# A nanobody against a flavobacterial Hpt domain

A histidine on the face of a helix is the hallmark of Hpt domains, which use it to pass phosphoryl groups between signalling proteins. The target here was an Hpt domain-containing protein from Flavobacteriia, and the binder was a 120-residue nanobody (VHH). Nothing was tested at the bench: all structures and all effects on binding were computed.

Target sequence: MQSEGTYHNLETLRLTTEGDKDFEAILIQAFCEEAPGMVQGMKEAYESGNLQEMGRHAHSLKPNAQMFGIDSIRESILAVETLGKENRTTPELAGYIDEIVLVLTQVVKELE

Starting nanobody: QVQLQESGGGSVQAGGSLRLSCVASGSIDGIYLADWYRQAPGKQRELVAGITSDGLTRYGDFVKGRFTISRDNAKNTVYLQMDSLKPEDTAVYYCAAWVVDRDGDLADYWGHGTQVTVSS

This is the structural model for those sequences.
Amino acid sequence: MQSEGTYHNLETLRLTTEGDKDFEAILIQAFCEEAPGMVQGMKEAYESGNLQEMGRHAHSLKPNAQMFGIDSIRESILAVETLGKENRTTPELAGYIDEIVLVLTQVVKELE
Amino acid sequence: QVQLQESGGGSVQAGGSLRLSCVASGSIDGIYLADWYRQAPGKQRELVAGITSDGLTRYGDFVKGRFTISRDNAKNTVYLQMDSLKPEDTAVYYCAAWVVDRDGDLADYWGHGTQVTVSS
Repeated sequence: MQSEGTYHNLETLRLTTEGDKDFEAILIQAFCEEAPGMVQGMKEAYESGNLQEMGRHAHSLKPNAQMFGIDSIRESILAVETLGKENRTTPELAGYIDEIVLVLTQVVKELE
Repeated sequence: QVQLQESGGGSVQAGGSLRLSCVASGSIDGIYLADWYRQAPGKQRELVAGITSDGLTRYGDFVKGRFTISRDNAKNTVYLQMDSLKPEDTAVYYCAAWVVDRDGDLADYWGHGTQVTVSS
């Protein structure tokens, strides 16, 4: 039984569902269906210069990143959220966004 | 600070009904998912029911269609409707929830419990 991938960890999810594998599978499927649209929304807001919307999308990723143990992008999510709230950019912003997109896309593949 | 508060417990005759409520308060975005547990004296805590943010539900085997979990997202409230109560349903009922605070952080919280007593 696989409880960990390269970029995710199901320990929190399994503690939450307490061994209910049908419920676990449903939560995994819901995440996999929603995550691509959340990531695309953040990316589109960045590309159009709508930094506050970009930050709101990053904010919305936090609960699922915690539930699915997607720890490697925690700092990038916080950075994108913070820059969005402050309505400003840095040279590093594109890199944070690229990392979030890459990792979440890979997590969906790992969970399929 | 996030808090969970249960209400609606009490004493009822076998065959009766009670409705429990669990209100999440504080600086929150919402409830990610919530469960009701119960614990009778000398027994281990057991899952009664659970509900997700999008309304998907689960129930412990002993429920057998007698209880219904629901939620009102606008009120940050989760309900447990308990029908056809039996003396073996006597327990302290606890609300447990993973709550998203205003900062987007997810954490689990437990209420203090509400007593349900079903007399024969």

Numbering runs sequentially along each chain and follows no antibody scheme. All mutations were in the nanobody, and each step was made from the running best and compared with it.

The site was mostly helical. In the starting model, the nanobody's CDR1 reached target H59 through D29 and target N64 through Y32. CDR2 lay over target F23 and I26, with its R58 paired to target D20. CDR3 spread across target T12, T16, P63, Q66 and M67, and the framework met target E18.

## 1. T52L + G104A

T52L + G104A scored below the starting design. In CDR2, T52 had rested against target F23, whereas leucine met target L27 instead. In CDR3, G104 had only grazed the target, while alanine settled against target H59 and K62 and made a backbone hydrogen bond to target Q66. These contacts looked reasonable and did not explain the decline, which could have come from either mutation.

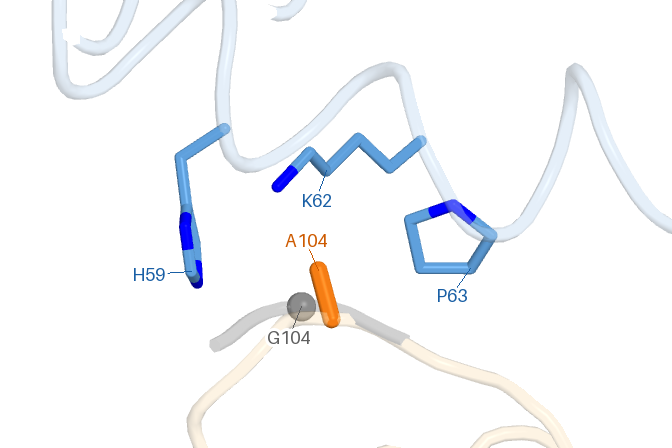
G104A beside target H59, K62 and P63, with the old side chain in gray, the new one in orange and target residues in blue. Dashes in these pictures mark polar contacts in a single prediction; the text goes by what most predictions agree on, which may be fewer bonds.

## 2. L33A + A107P

With L33A + A107P, predicted affinity fell sharply, and the model could not place the nanobody reliably. L33 in CDR1 had leaned on target T16, while A107 in CDR3 had no lasting contact. Alanine may have left a gap at the interface, or proline may have bent CDR3 out of shape.

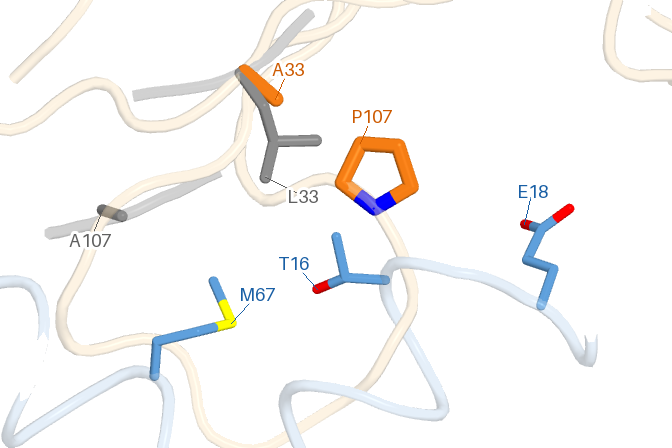
L33A + A107P overlaid on the earlier pose, with target T16, E18 and M67.

## 3. G104N

G104N alone was strongly disfavored by the calculation, leaving no dependable binding mode. The glycine had sat just within reach of target H59, K62, P63 and Q66. Asparagine may have been too large for that space, or the loop may have needed a backbone conformation that glycine adopts most easily.

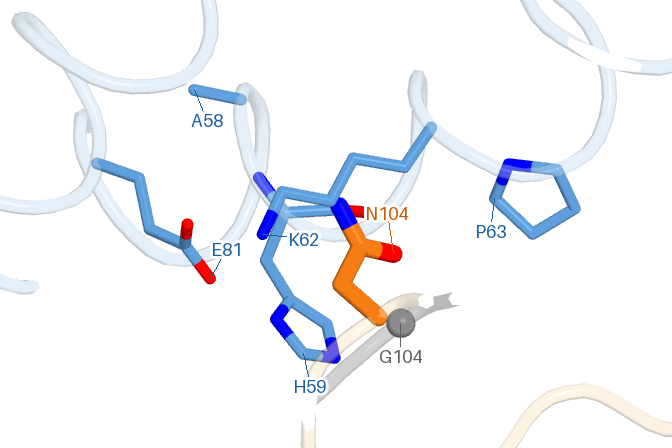
G104N overlaid on the earlier pose, among target A58, H59, K62, P63 and E81.

## 4. D29L + L56K

D29L + L56K scored far below the running best, still the starting design, and its placement was uncertain. Leucine could not reproduce the hydrogen bond from D29 to target H59. In CDR2, lysine put a positive charge where L56 had touched the hydrophobic target I26. Either could have been costly.

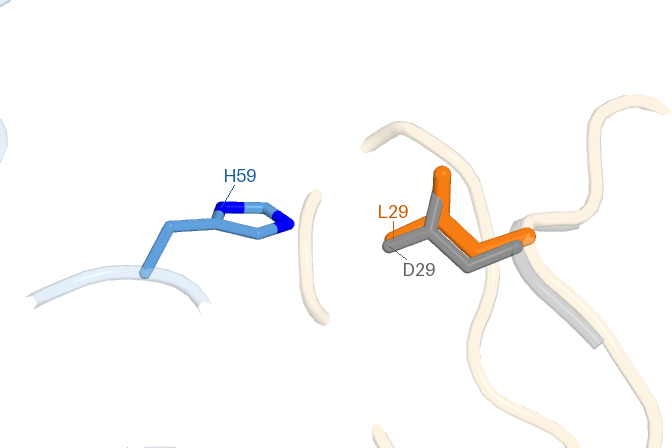
D29L overlaid on the earlier pose, next to target H59.

## 5. R58D + V100R

R58D + V100R brought a steep fall in predicted affinity, with no convincing complex. R58 had formed a salt bridge with target D20 and lain against target F23, so aspartate would have set acid against acid. V100 in CDR3 had rested on target P63, a small nonpolar surface that seemed ill suited to arginine. The two effects could not be separated.

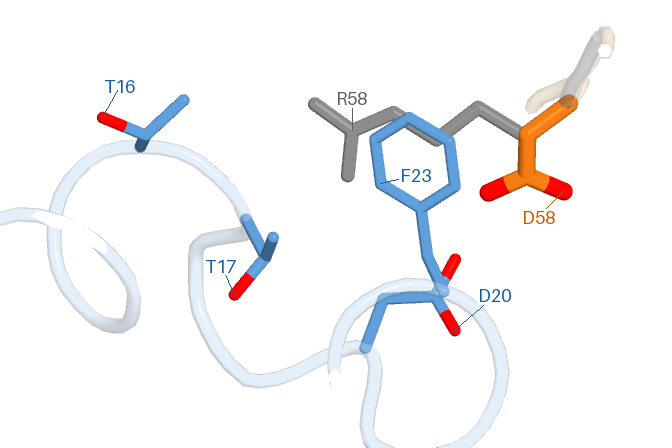
R58D overlaid on the earlier pose, with target T16, T17, D20 and F23.

## 6. L56D

L56D was favored by the calculation and became the running best. Aspartate touched target I26 just as leucine had, so its contacts did not account for the gain. The position evidently did not require a hydrophobic side chain, perhaps because it was partly exposed to solvent.

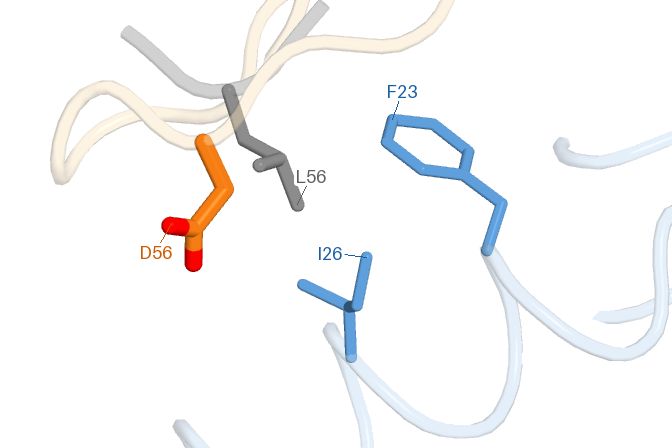
L56D beside target F23 and I26.

## 7. D29T

D29T scored far below the running best, which now carried D56, and the model settled on no trustworthy pose. D29 had hydrogen-bonded to target H59. Threonine can also make hydrogen bonds, but it is neutral and branched close to the backbone, so it probably lacked the reach or charge that suited the histidine.

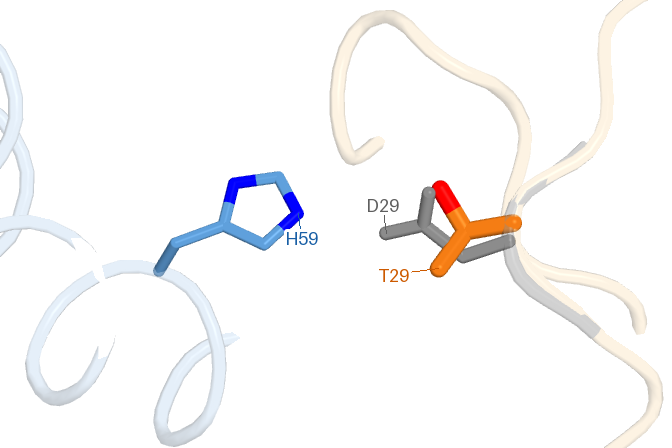
D29T overlaid on the earlier pose, next to target H59.

## 8. R58S

After R58S, predicted affinity dropped heavily and the docking became unreliable. In the running best, R58 hydrogen-bonded to the backbone of target T17, paired with target D20 and lay along target F23. Serine brought no opposing charge, so this single mutation suggested that losing arginine's length and positive tip was damaging in itself.

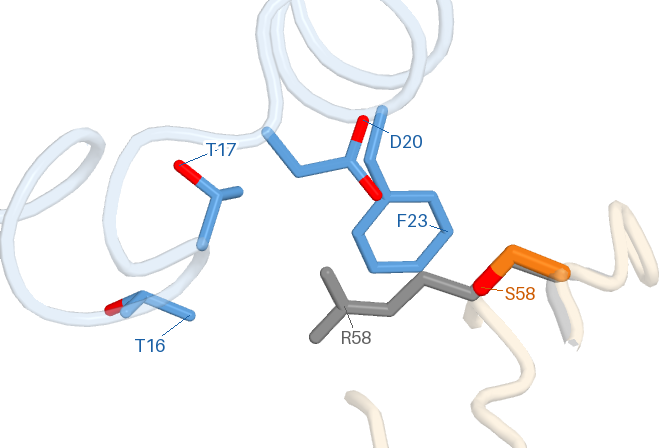
R58S overlaid on the earlier pose, with target T16, T17, D20 and F23.

## 9. D105S

The calculation disfavored D105S. Both aspartate and serine only brushed target Q66, but the neighbouring G104 lost a backbone hydrogen bond that it had made to Q66 in the running best. The aspartate may therefore have helped to hold this part of CDR3 in position.

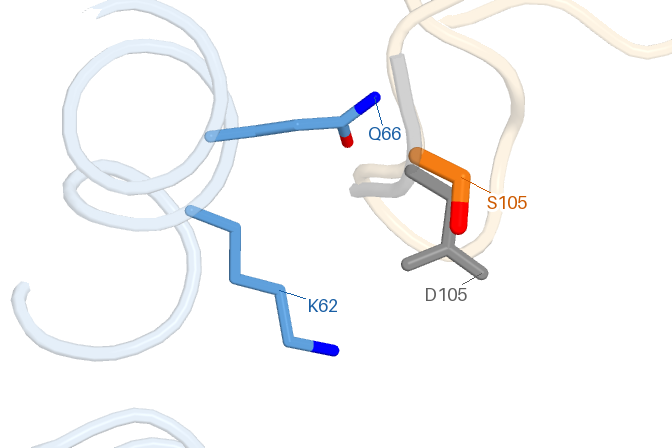
D105S near target K62 and Q66.

## 10. L33H + D105T

L33H + D105T scored well below the running best and yielded no credible pose. L33 had nestled against target T16 and L27, where a rigid, polar histidine ring may have fitted poorly. Threonine also removed the aspartate near target Q66, whose replacement had been unfavorable in step 9, so the loss could not be assigned to position 33 alone.

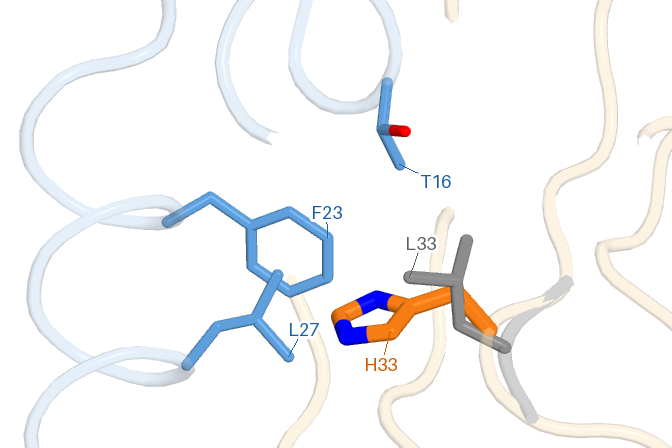
L33H overlaid on the earlier pose, with target T16, F23 and L27.

## 11. R102K + G104E

Predicted affinity fell a long way with R102K + G104E, and the binding mode was left unresolved. R102 in CDR3 had only skimmed target H59, and lysine kept its charge. G104 had bonded to target Q66 through its backbone. Given the result with asparagine in step 3, glutamate at 104 was the likelier cause, although it was not tested alone.

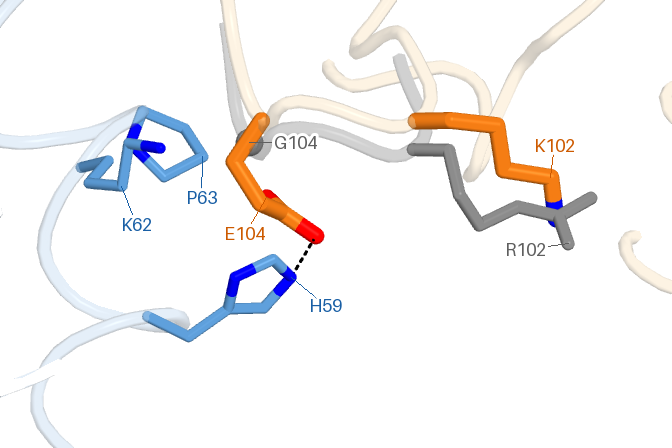
G104E and R102K near target H59, K62 and P63.

## 12. D56L + L106Y

D56L + L106Y was heavily disfavored by the calculation and could not be docked with confidence. The first mutation undid step 6 beside target I26. The second replaced a CDR3 leucine that fitted against target P63, Q66 and M67 and made a backbone hydrogen bond to Q66. Since the starting design had docked with L56, suspicion fell mainly on the bulkier tyrosine.

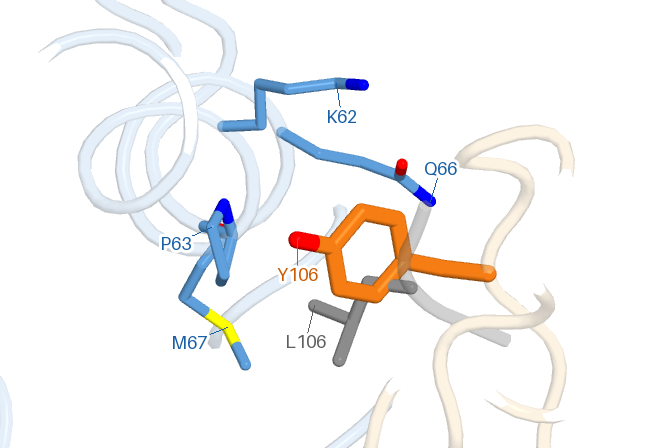
L106Y with target K62, P63, Q66 and M67.

## 13. D29E + D108E

D29E + D108E scored above the running best, and both mutations were carried forward. E29 kept the hydrogen bond to target H59 and, being one methylene longer, also lay against the histidine. Position 108 in CDR3 had no persistent target contact before or after. Elsewhere in that loop, D105 gained a hydrogen bond to target Q66 as G104 lost its own. The closer fit to H59 was a plausible reason for the gain, but an indirect effect of E108 remained possible.

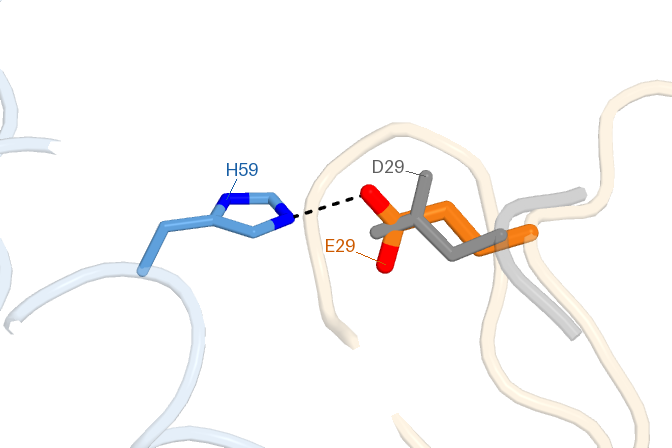
D29E next to target H59.

## 14. T52E

T52E sent predicted affinity far below that of the new running best, and no reliable pose emerged. T52 had sat against target F23 and L27. A longer, charged side chain would probably have crowded these hydrophobic residues and shed water without finding a polar partner.

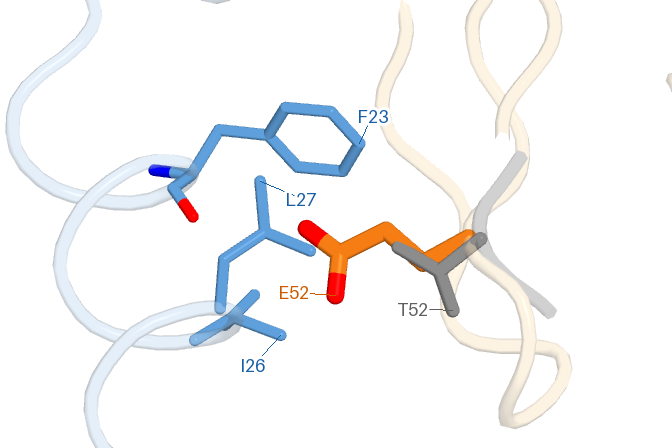
T52E overlaid on the earlier pose, with target F23, I26 and L27.

## 15. D54R + R102S

Predicted affinity rose with D54R + R102S, and this variant became the running best. D54 in CDR2 had been close to the like charge of target E34. Arginine replaced that repulsion with salt bridges to target E33 and E34 and lay across target A30. S102, like the arginine before it, hardly met target H59, while framework Y37 gained a hydrogen bond to target E18. The charge reversal was the most natural explanation, though the two mutations were not separated.

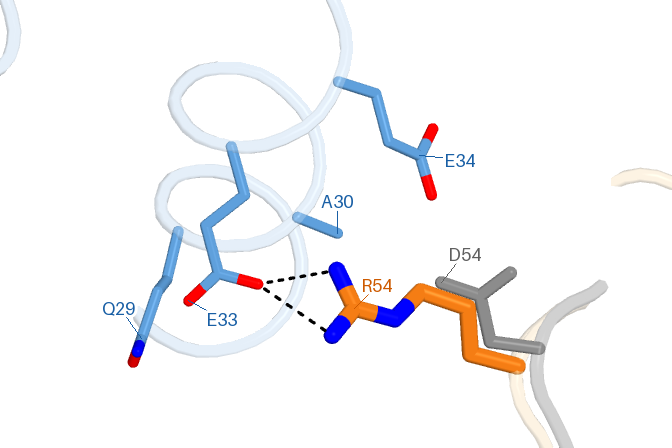
D54R with target Q29, A30, E33 and E34.

## 16. R58A + L106Y

R58A + L106Y scored far below the running best. A58 still touched target F23 but lost the links to target T17 and D20. Y106 kept target P63 while giving up Q66 and M67. The wider interface shifted too: L33 left target T16, T52 left target F23, and Y37 lost its hydrogen bond to target E18. New contacts from nanobody D35 to target F23, and from nanobody L47 to target D20 and F23, evidently did not compensate.

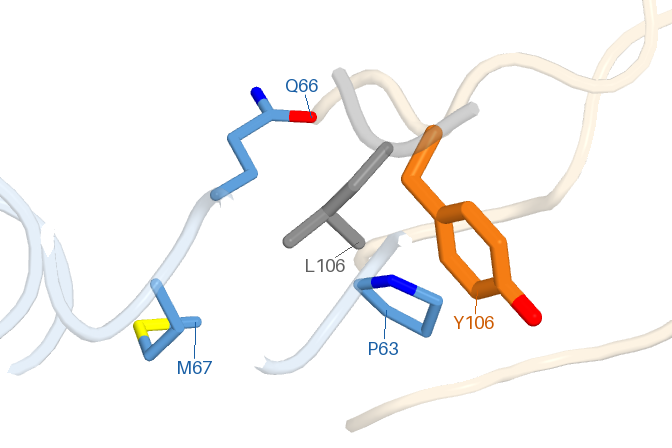
L106Y with target P63, Q66 and M67.

## The final design

The best design overall came from step 15 and carried D29E + D54R + L56D + R102S + D108E. It scored far above the start, with a confidently predicted interface.

Final nanobody: QVQLQESGGGSVQAGGSLRLSCVASGSIEGIYLADWYRQAPGKQRELVAGITSRGDTRYGDFVKGRFTISRDNAKNTVYLQMDSLKPEDTAVYYCAAWVVDSDGDLAEYWGHGTQVTVSS

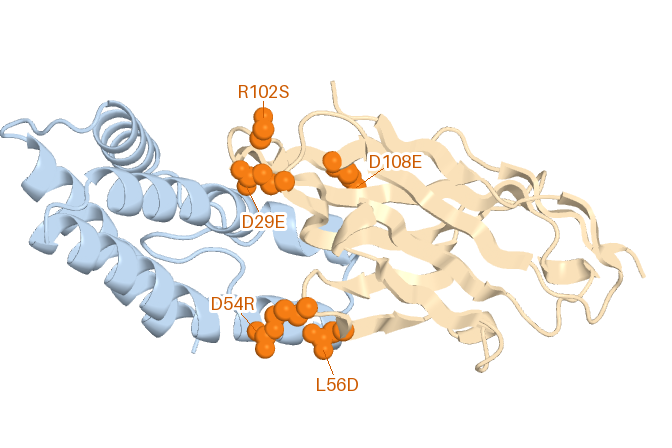
The final complex, with the target in pale blue, the nanobody in pale orange and side chains that differ from the start as orange spheres.

## What this target wants from a binder

The predictions favored arginines facing the target's acidic patches: R58 at target D20, where it also met T17 and F23, and R54 at target E33 and E34. Every variant lacking R58 fared much worse. Opposite target H59, they favored an acid at nanobody position 29, with glutamate in the best design and threonine a poor substitute.

Around target T16, F23 and L27, the preferred nanobody residues were L33 and a small, uncharged T52, while position 56 did better as aspartate than as leucine. On the target's P63 to M67 stretch, the best design relied on nanobody Y32, V100 and L106, with W98 spanning target T12, T16 and M67. Y32 and W98 were never mutated, so their importance was inferred from contacts alone.

In CDR3, the predictions favored keeping G104 and D105, and both variants with tyrosine at 106 did badly. They argued against adding bulk along this stretch of the loop, placing a charge at position 52, or shortening the arginine that reached target D20.